# A helical minibinder against a rubrerythrin domain

The target, a rubrerythrin diiron-binding domain-containing protein from Actinomycetota: MMLVEQAYCDALRIAFEFEHNGEVFYRQLIDKVTDPFAKKVLVFLADEEVEHTRKIVAFNDHLLGNGDFDIATECSLDLTDRIQKLVEDRMKSTEKGVEPLADDIDIYDIALTMETRSYELYEKALEEAEDERVETFFRFMVAEEQQHYDLLANSKKYLTDPAYYFAEYGGWIFG

The starting design, a 63-residue minibinder: MSKLFKLFLEFTADMWEEVLEIFEKLFRRIPKNSPSSKQVERLKELAEEFVLEFEEIYKEAQQ

This is the structural model for those sequences.
Amino acid sequence: MMLVEQAYCDALRIAFEFEHNGEVFYRQLIDKVTDPFAKKVLVFLADEEVEHTRKIVAFNDHLLGNGDFDIATECSLDLTDRIQKLVEDRMKSTEKGVEPLADDIDIYDIALTMETRSYELYEKALEEAEDERVETFFRFMVAEEQQHYDLLANSKKYLTDPAYYFAEYGGWIFG
Amino acid sequence: MSKLFKLFLEFTADMWEEVLEIFEKLFRRIPKNSPSSKQVERLKELAEEFVLEFEEIYKEAQQ
Repeated sequence: MMLVEQAYCDALRIAFEFEHNGEVFYRQLIDKVTDPFAKKVLVFLADEEVEHTRKIVAFNDHLLGNGDFDIATECSLDLTDRIQKLVEDRMKSTEKGVEPLADDIDIYDIALTMETRSYELYEKALEEAEDERVETFFRFMVAEEQQHYDLLANSKKYLTDPAYYFAEYGGWIFG
Repeated sequence: MSKLFKLFLEFTADMWEEVLEIFEKLFRRIPKNSPSSKQVERLKELAEEFVLEFEEIYKEAQQ
């Protein structure tokens, strides 16, 4: 096994723990929010962390010459449609959100910190990568973490100012 | 310990420490006798466990 590939695999092991701990933490946050849409956003993000752990393991195995990981397929998934469906369901719902509690806003701020640091982690890792496969994988992770951040930021804004939210983001997330 | 491994390890520990700082601010605003205070403390304990987890991995890697 080449020393360079082992260094990437060691880093991917930490990335796995990072994403797994994130999933565990998001699932604990679900019971702390009162807004039903915030619960759905947190469930979505927790499920995304699980998918990230699966991809990290599969990519690690690929670097070691074990198993199949099709970078073109695995790293091309676009979250935009899935996020738009989540937002559209909010717009069609007759369920009224409760008034935001300080805890709901603070929970969004915690999640935003987590996603901001996830983005920064993979962005710095991309800068350090010298293997084209690793660059492609980290670039995919950066793009996904950016979309998670945007979902959270928009959801927080919607919670505090629904009319402004739609005027500002009608082109990206629009029901 | 490679540069990338060290980056990931230090960055994740730093992230959970930043989350703990947010909990400290939140804890000061929540009434001490509320159910919310207990919920915030349990989340803080979880984040503390994650910091310790990554610190232990770091210590083992230095050997």

The site is a helical surface of the target, running from Ala11, Ala125 and Phe138 at one end, past Ile14, Phe18 and Phe25, to Ile110 at the other. Charged residues, including Glu17, Asp106, Arg117 and Lys124, border it. The binder lays two helices along this surface. All structures and outcomes here are computed, with no affinity ever measured. Each mutant is made from the best design so far and compared with it.

## The nonpolar face of the first helix

Trp16Thr is predicted to be very unfavorable for binding. The binder's tryptophan lies against target Asn21, Phe25 and Met114, and with threonine there is no reliable model of the complex. A short, branched side chain presumably cannot cover the surface that the indole does.

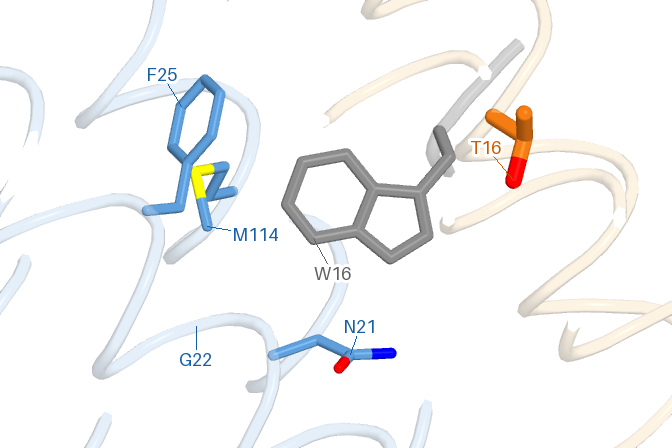
Trp16Thr beside target Asn21, Phe25 and Met114, with the old side chain gray, the new one orange and target residues blue. Each close-up shows one of several predicted models, with close polar atoms joined by dashes; the discussion ignores those that don't recur across predictions.

For Phe5Trp, the computed verdict is strongly destabilizing for binding. Binder Phe5 rests on target Asp10 and Ile14. The mutant cannot be placed with confidence, so I can only guess that the larger ring system fits poorly against this helix.

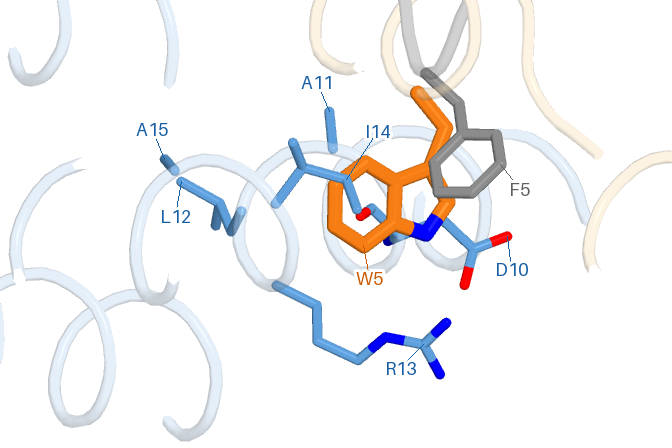
Phe5Trp, laid onto the earlier design's pose, near target Asp10, Ala11 and Ile14.

The Phe8Trp + Phe50Met mutant should bind the target much less avidly than the best design so far. Binder Phe8 sits in a pocket lined by target Ala11, Ile14, Ala15, Leu121, Tyr122, Ala125 and Phe138, while binder Phe50 covers target Asn21, Val24 and Phe25. The mutant's position is uncertain, and either crowding the pocket or removing the ring at 50 could be responsible.

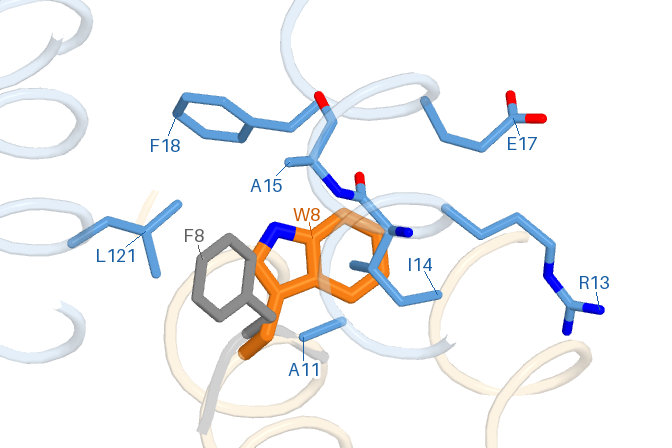
Phe8Trp, laid onto the earlier design's pose, among target Ala11, Ile14, Ala15 and Leu121.

When Leu4Lys is introduced, the modelled complex is far weaker. The binder's leucine nestles among target Tyr8, Ala11, Ala125 and Phe138, and no convincing binding mode remains without it. Lysine probably pays to shed its water in these largely nonpolar surroundings.

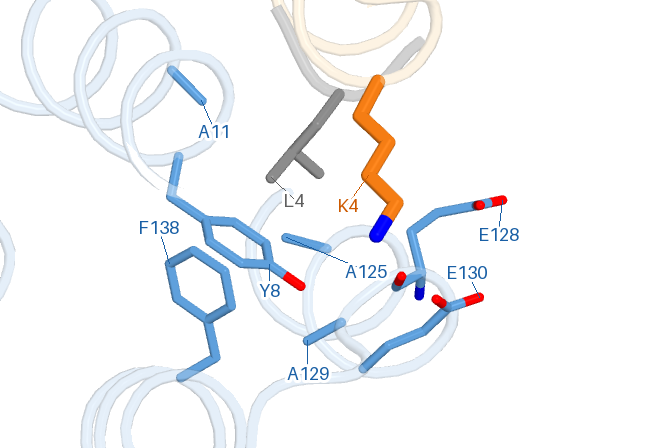
Leu4Lys, laid onto the earlier design's pose, near target Tyr8, Ala11, Ala125 and Phe138.

## The second helix and the central pocket

Following Phe8Gly + Leu43Tyr + Ile57Asn, the target is expected to be bound far worse. Glycine would empty the binder's Phe8 pocket and is also a poor helix former. Tyrosine adds bulk where binder Leu43 meets target Phe25, Gln28, Leu29 and Lys32, and asparagine replaces a nonpolar contact with target Ile14. There is no dependable structure, and the three effects cannot be separated.

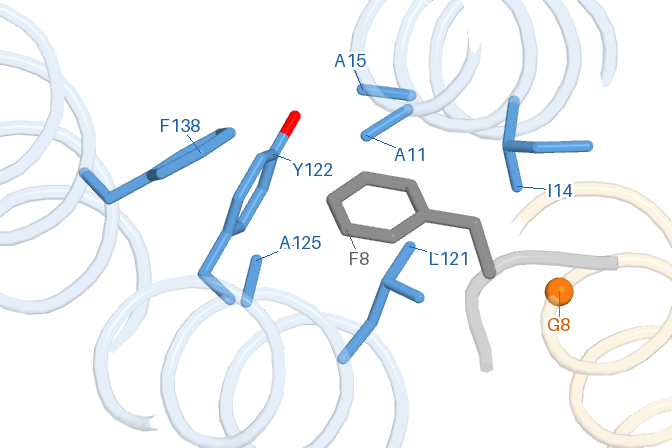
Phe8Gly among target Ala11, Ile14, Leu121, Tyr122 and Phe138.

Scoring Phe50Lys suggests much poorer binding to the target. This edit alone is enough to leave the binder without a well-defined placement. The likely cost is exchanging a ring that covers target Asn21, Val24 and Phe25 for a flexible, charged chain.

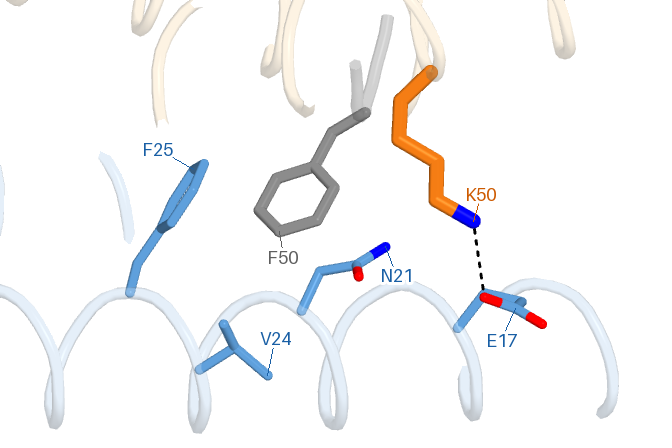
Phe50Lys beside target Asn21, Val24 and Phe25.

Gln39His + Phe50Gln + Glu53Asn is predicted to be unfavorable for binding. Binder Gln39 originally leans on target Lys32, and binder Glu53 hydrogen-bonds to target Asn21 while sitting close to the like-charged Glu17. Asparagine would remove that repulsion, but the ring at 50 goes too, and the new contacts cannot be trusted. The loss is milder than with Phe50Lys, for reasons the contacts do not reveal.

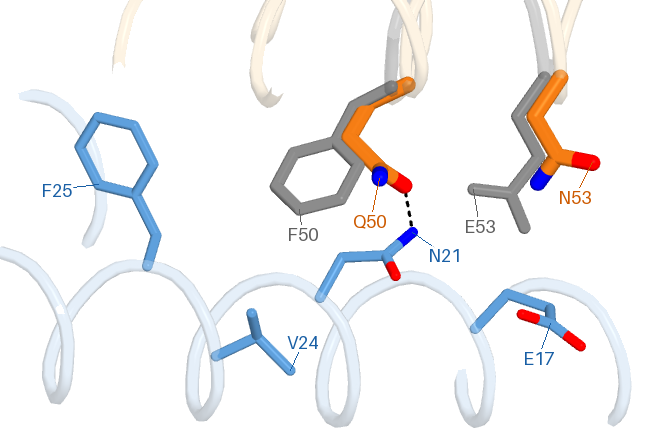
Phe50Gln + Glu53Asn near target Glu17, Asn21, Val24 and Phe25.

## Along the first helix and its edge

The computed verdict on Leu7Trp + Phe11Asn + Trp16Val is a severe destabilization of binding. Binder Leu7 touches target Lys124, binder Phe11 lies across target Arg117, Glu120 and Leu121, and binder Trp16 covers the patch around target Phe25. No credible complex emerges. Losing the tryptophan at 16 is a suspect, given the threonine result, but this mutant does not isolate it.

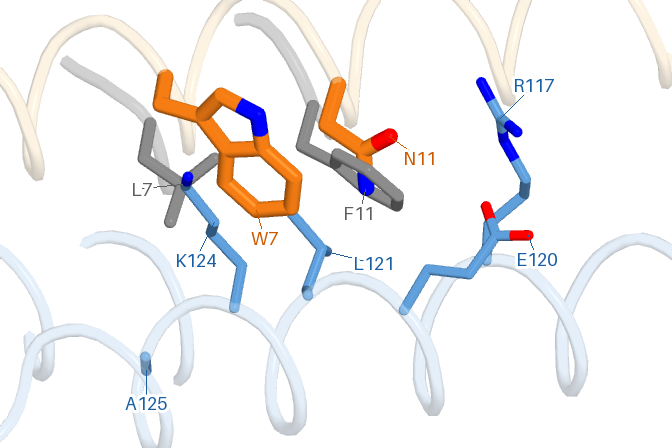
Leu7Trp + Phe11Asn near target Arg117, Glu120, Leu121 and Lys124.

The Leu4Ile mutant should bind about as well as the best design so far. Isoleucine keeps target Tyr8, Ala11 and Phe138 and trades Ala125 for Ala7, while binder Leu7 picks up Ala125. The pocket seems to accept either shape of a medium-sized aliphatic side chain. With no gain, leucine stays.

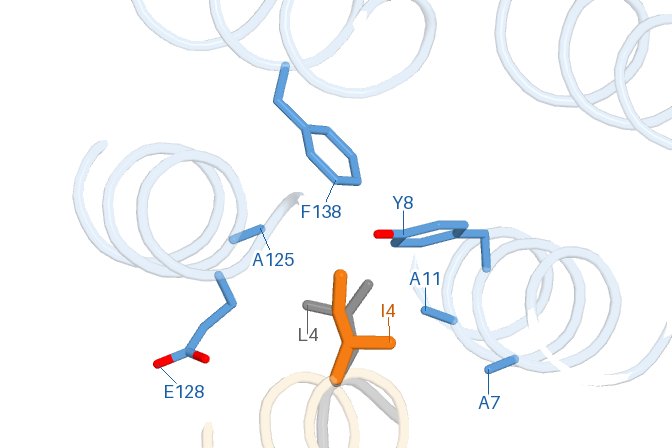
Leu4Ile among target Ala7, Tyr8, Ala11, Ala125 and Phe138.

When Trp16Val is introduced by itself, the predicted complex is much weaker. The binder again has no settled position, and the indole's contacts with target Asn21, Phe25 and Met114 have no evident replacement. Valine is nonpolar yet fares as badly as threonine, so the trouble probably lies in their small size or their beta-branching, which helices dislike.

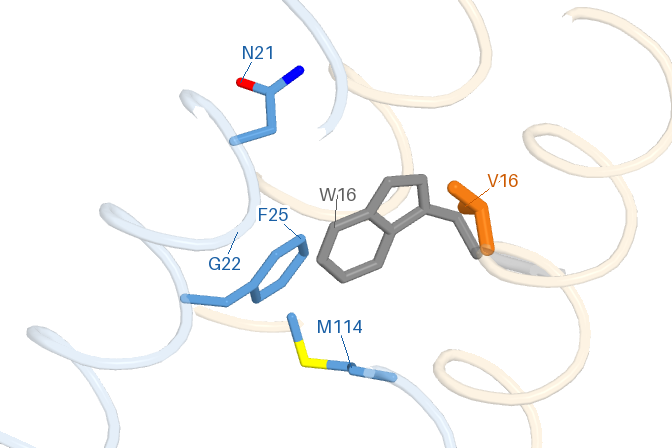
Trp16Val beside target Asn21, Phe25 and Met114.

Following Leu7Val + Glu18Asp, the model has the target bound better. Valine still touches target Lys124, and aspartate keeps the salt bridge to target Arg117 while giving up glutamate's contact with Thr113. Binder Phe11 also loses its contact with Arg117. A shorter acid may hold the bridge at less cost in flexibility, but the contacts do not really explain the gain or assign it to either edit. Both are carried forward.

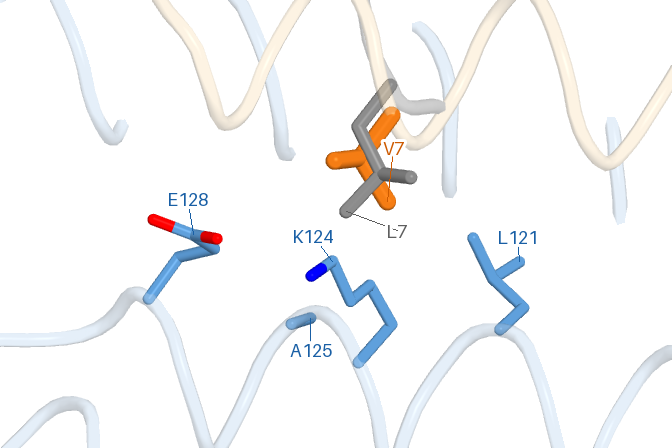
Leu7Val near target Leu121, Lys124 and Ala125.

Scoring Ser2Gln + Val7Phe + Phe23Trp points to far poorer binding. Binder Ser2 only grazes target Ala7, Val7 meets target Lys124, and Phe23 sits against target Phe25 and Ile110. Every edit adds bulk, and the resulting arrangement is too uncertain to read. Crowding is plausible, though I cannot say where.

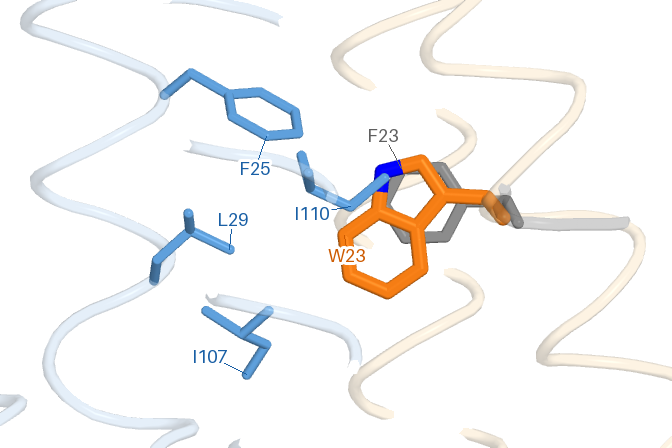
Phe23Trp near target Phe25, Leu29, Ile107 and Ile110.

## The second helix and the polar rim

Leu43Met is predicted to be unfavorable for binding. Methionine retains target Phe25, Gln28 and Leu29 but no longer touches Lys32. The branched leucine probably fills this spot better than a slender, more flexible chain does.

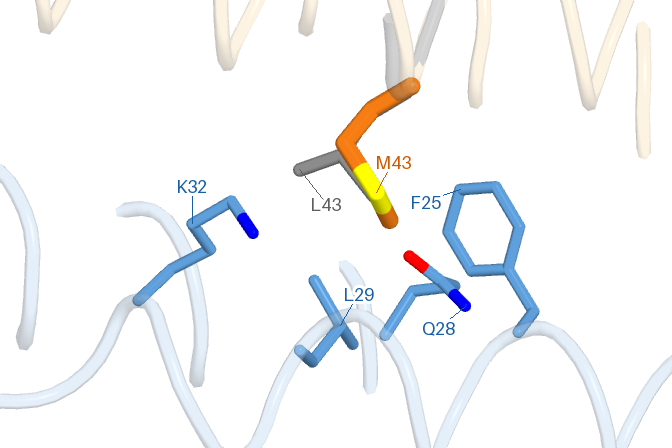
Leu43Met against target Phe25, Gln28, Leu29 and Lys32.

For Phe11Glu + Thr12Ile + Phe54Tyr, the computed verdict is stabilizing for binding. Binder Phe11 has been lying against target Glu120, Leu121 and Lys124. Glutamate still packs against the last two and adds salt bridges to target Arg117 and Lys124. Isoleucine at 12 keeps target Phe18 and also reaches Leu121. At 54, packing against target Ile14 and Glu17 gives way to hydrogen bonds from tyrosine to target Asn21 and the backbone of Glu17 and Phe18.

Binder Phe8 loses touch with target Tyr122 in the process. Each new side chain looks suited to its neighbors, but the credit belongs to the set, and all three are kept.

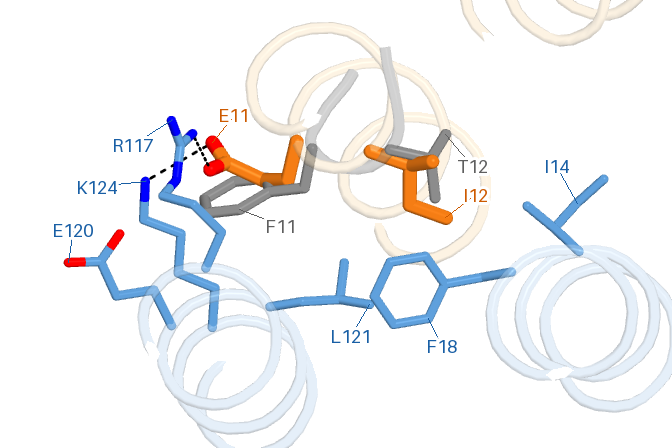
Phe11Glu + Thr12Ile near target Phe18, Arg117, Leu121 and Lys124.

The Ile57Arg mutant should bind more avidly than the best design so far. Isoleucine's contact with target Ile14 is replaced by a salt bridge to target Glu17, which now also hydrogen-bonds to binder Tyr54. A positive charge makes sense here, since binder Glu53 is close to that same acid. Elsewhere, binder Leu26 gains target Asp103 and binder Ala47 gains target Phe25, while binder Ile12, Trp16 and Leu43 lose target Leu121, Met114 and Leu29, respectively. The new charge pair is the likeliest source of the gain, and arginine is retained.

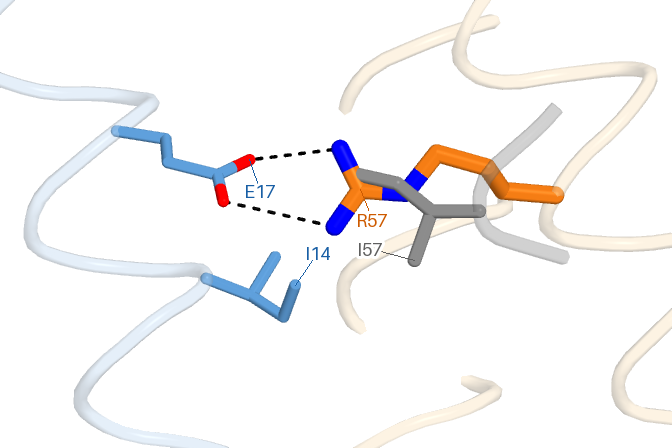
Ile57Arg beside target Ile14 and Glu17.

## The patches around target Phe138 and Phe25

When Leu4Ala + Trp16Tyr is introduced, the complex is expected to be far weaker. Binder Leu4 still fills the space among target Tyr8, Ala11, Ala125 and Phe138, and binder Trp16 now rests on target Phe25. Both edits shrink a side chain, and the mutant has no trustworthy fit. Alanine may leave a cavity, or tyrosine may be an inadequate substitute for the indole; this pairing cannot tell us which.

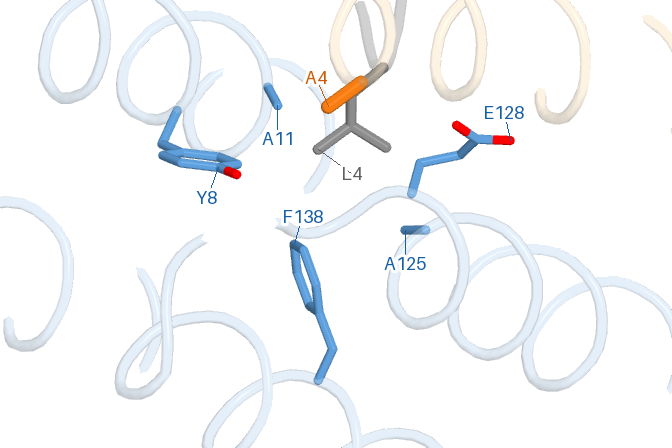
Leu4Ala among target Tyr8, Ala11, Ala125 and Phe138.

Following Phe23Leu, the target is predicted to be bound better. Leucine keeps target Ile110 and lets go of Phe25, as does binder Ala47. On the second helix, binder Gln39 gains a hydrogen bond to the backbone of target Asp31, Val40 meets target Lys32, and Leu43 recovers target Leu29. The smaller side chain may let that helix settle more closely against the target. This edit is kept.

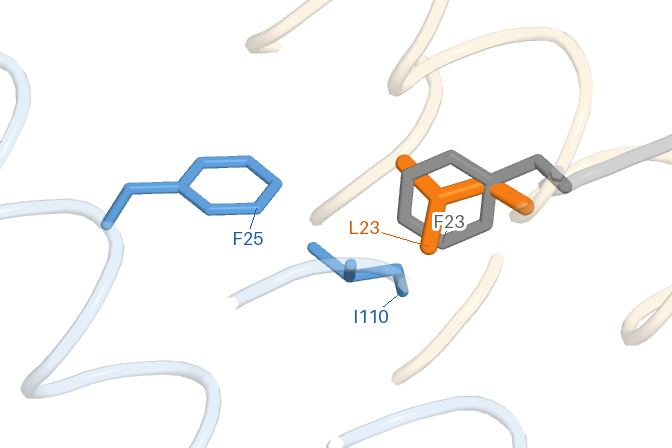
Phe23Leu beside target Phe25 and Ile110.

## The assembled interface

The best design overall carries Leu7Val + Phe11Glu + Thr12Ile + Glu18Asp + Phe23Leu + Phe54Tyr + Ile57Arg. It is predicted to bind far better than the starting design, with a confidently modelled interface.

Its sequence is: MSKLFKVFLEEIADMWEDVLEILEKLFRRIPKNSPSSKQVERLKELAEEFVLEYEERYKEAQQ

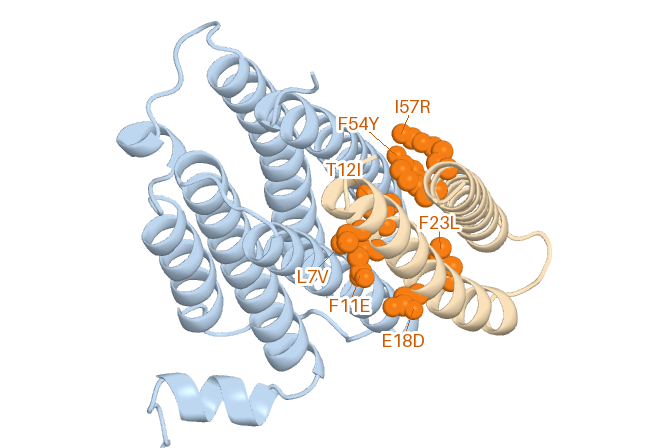
The whole final complex, with the target pale blue, the binder pale orange and side chains that differ from the start as orange spheres.

The predictions favor a well-filled nonpolar strip down the middle of the site. On the binder, that means leucine or isoleucine at 4 against target Phe138, phenylalanine at 5 against Ile14, tryptophan at 16 over Asn21 and Phe25, and phenylalanine at 50 against Asn21. Binder Phe8 fills the pocket between target Ile14 and Leu121 and looks worth preserving, although it is only ever changed alongside other edits. Leucine is preferred to phenylalanine at 23 and to methionine at 43.

Around that strip, they favor charges complementary to the target's. The clearest case is binder Arg57 opposite target Glu17. Binder Glu11 and Asp18 answer target Arg117, with Glu11 also reaching Lys124, but they arrive in combinations, as do binder Val7, Ile12 and the hydrogen-bonding Tyr54, so their individual worth is unknown. The unedited binder Lys3, Lys25 and Arg29 extend the pattern, pairing with target Glu128, Asp106 and Asp103.

The changes to avoid, by these predictions, are lysine in the nonpolar seats at binder positions 4 and 50, small beta-branched residues at 16, and tryptophan at 5. This target appears to want side chains sized to its nonpolar surface, with charge pairs and hydrogen bonds along the rim.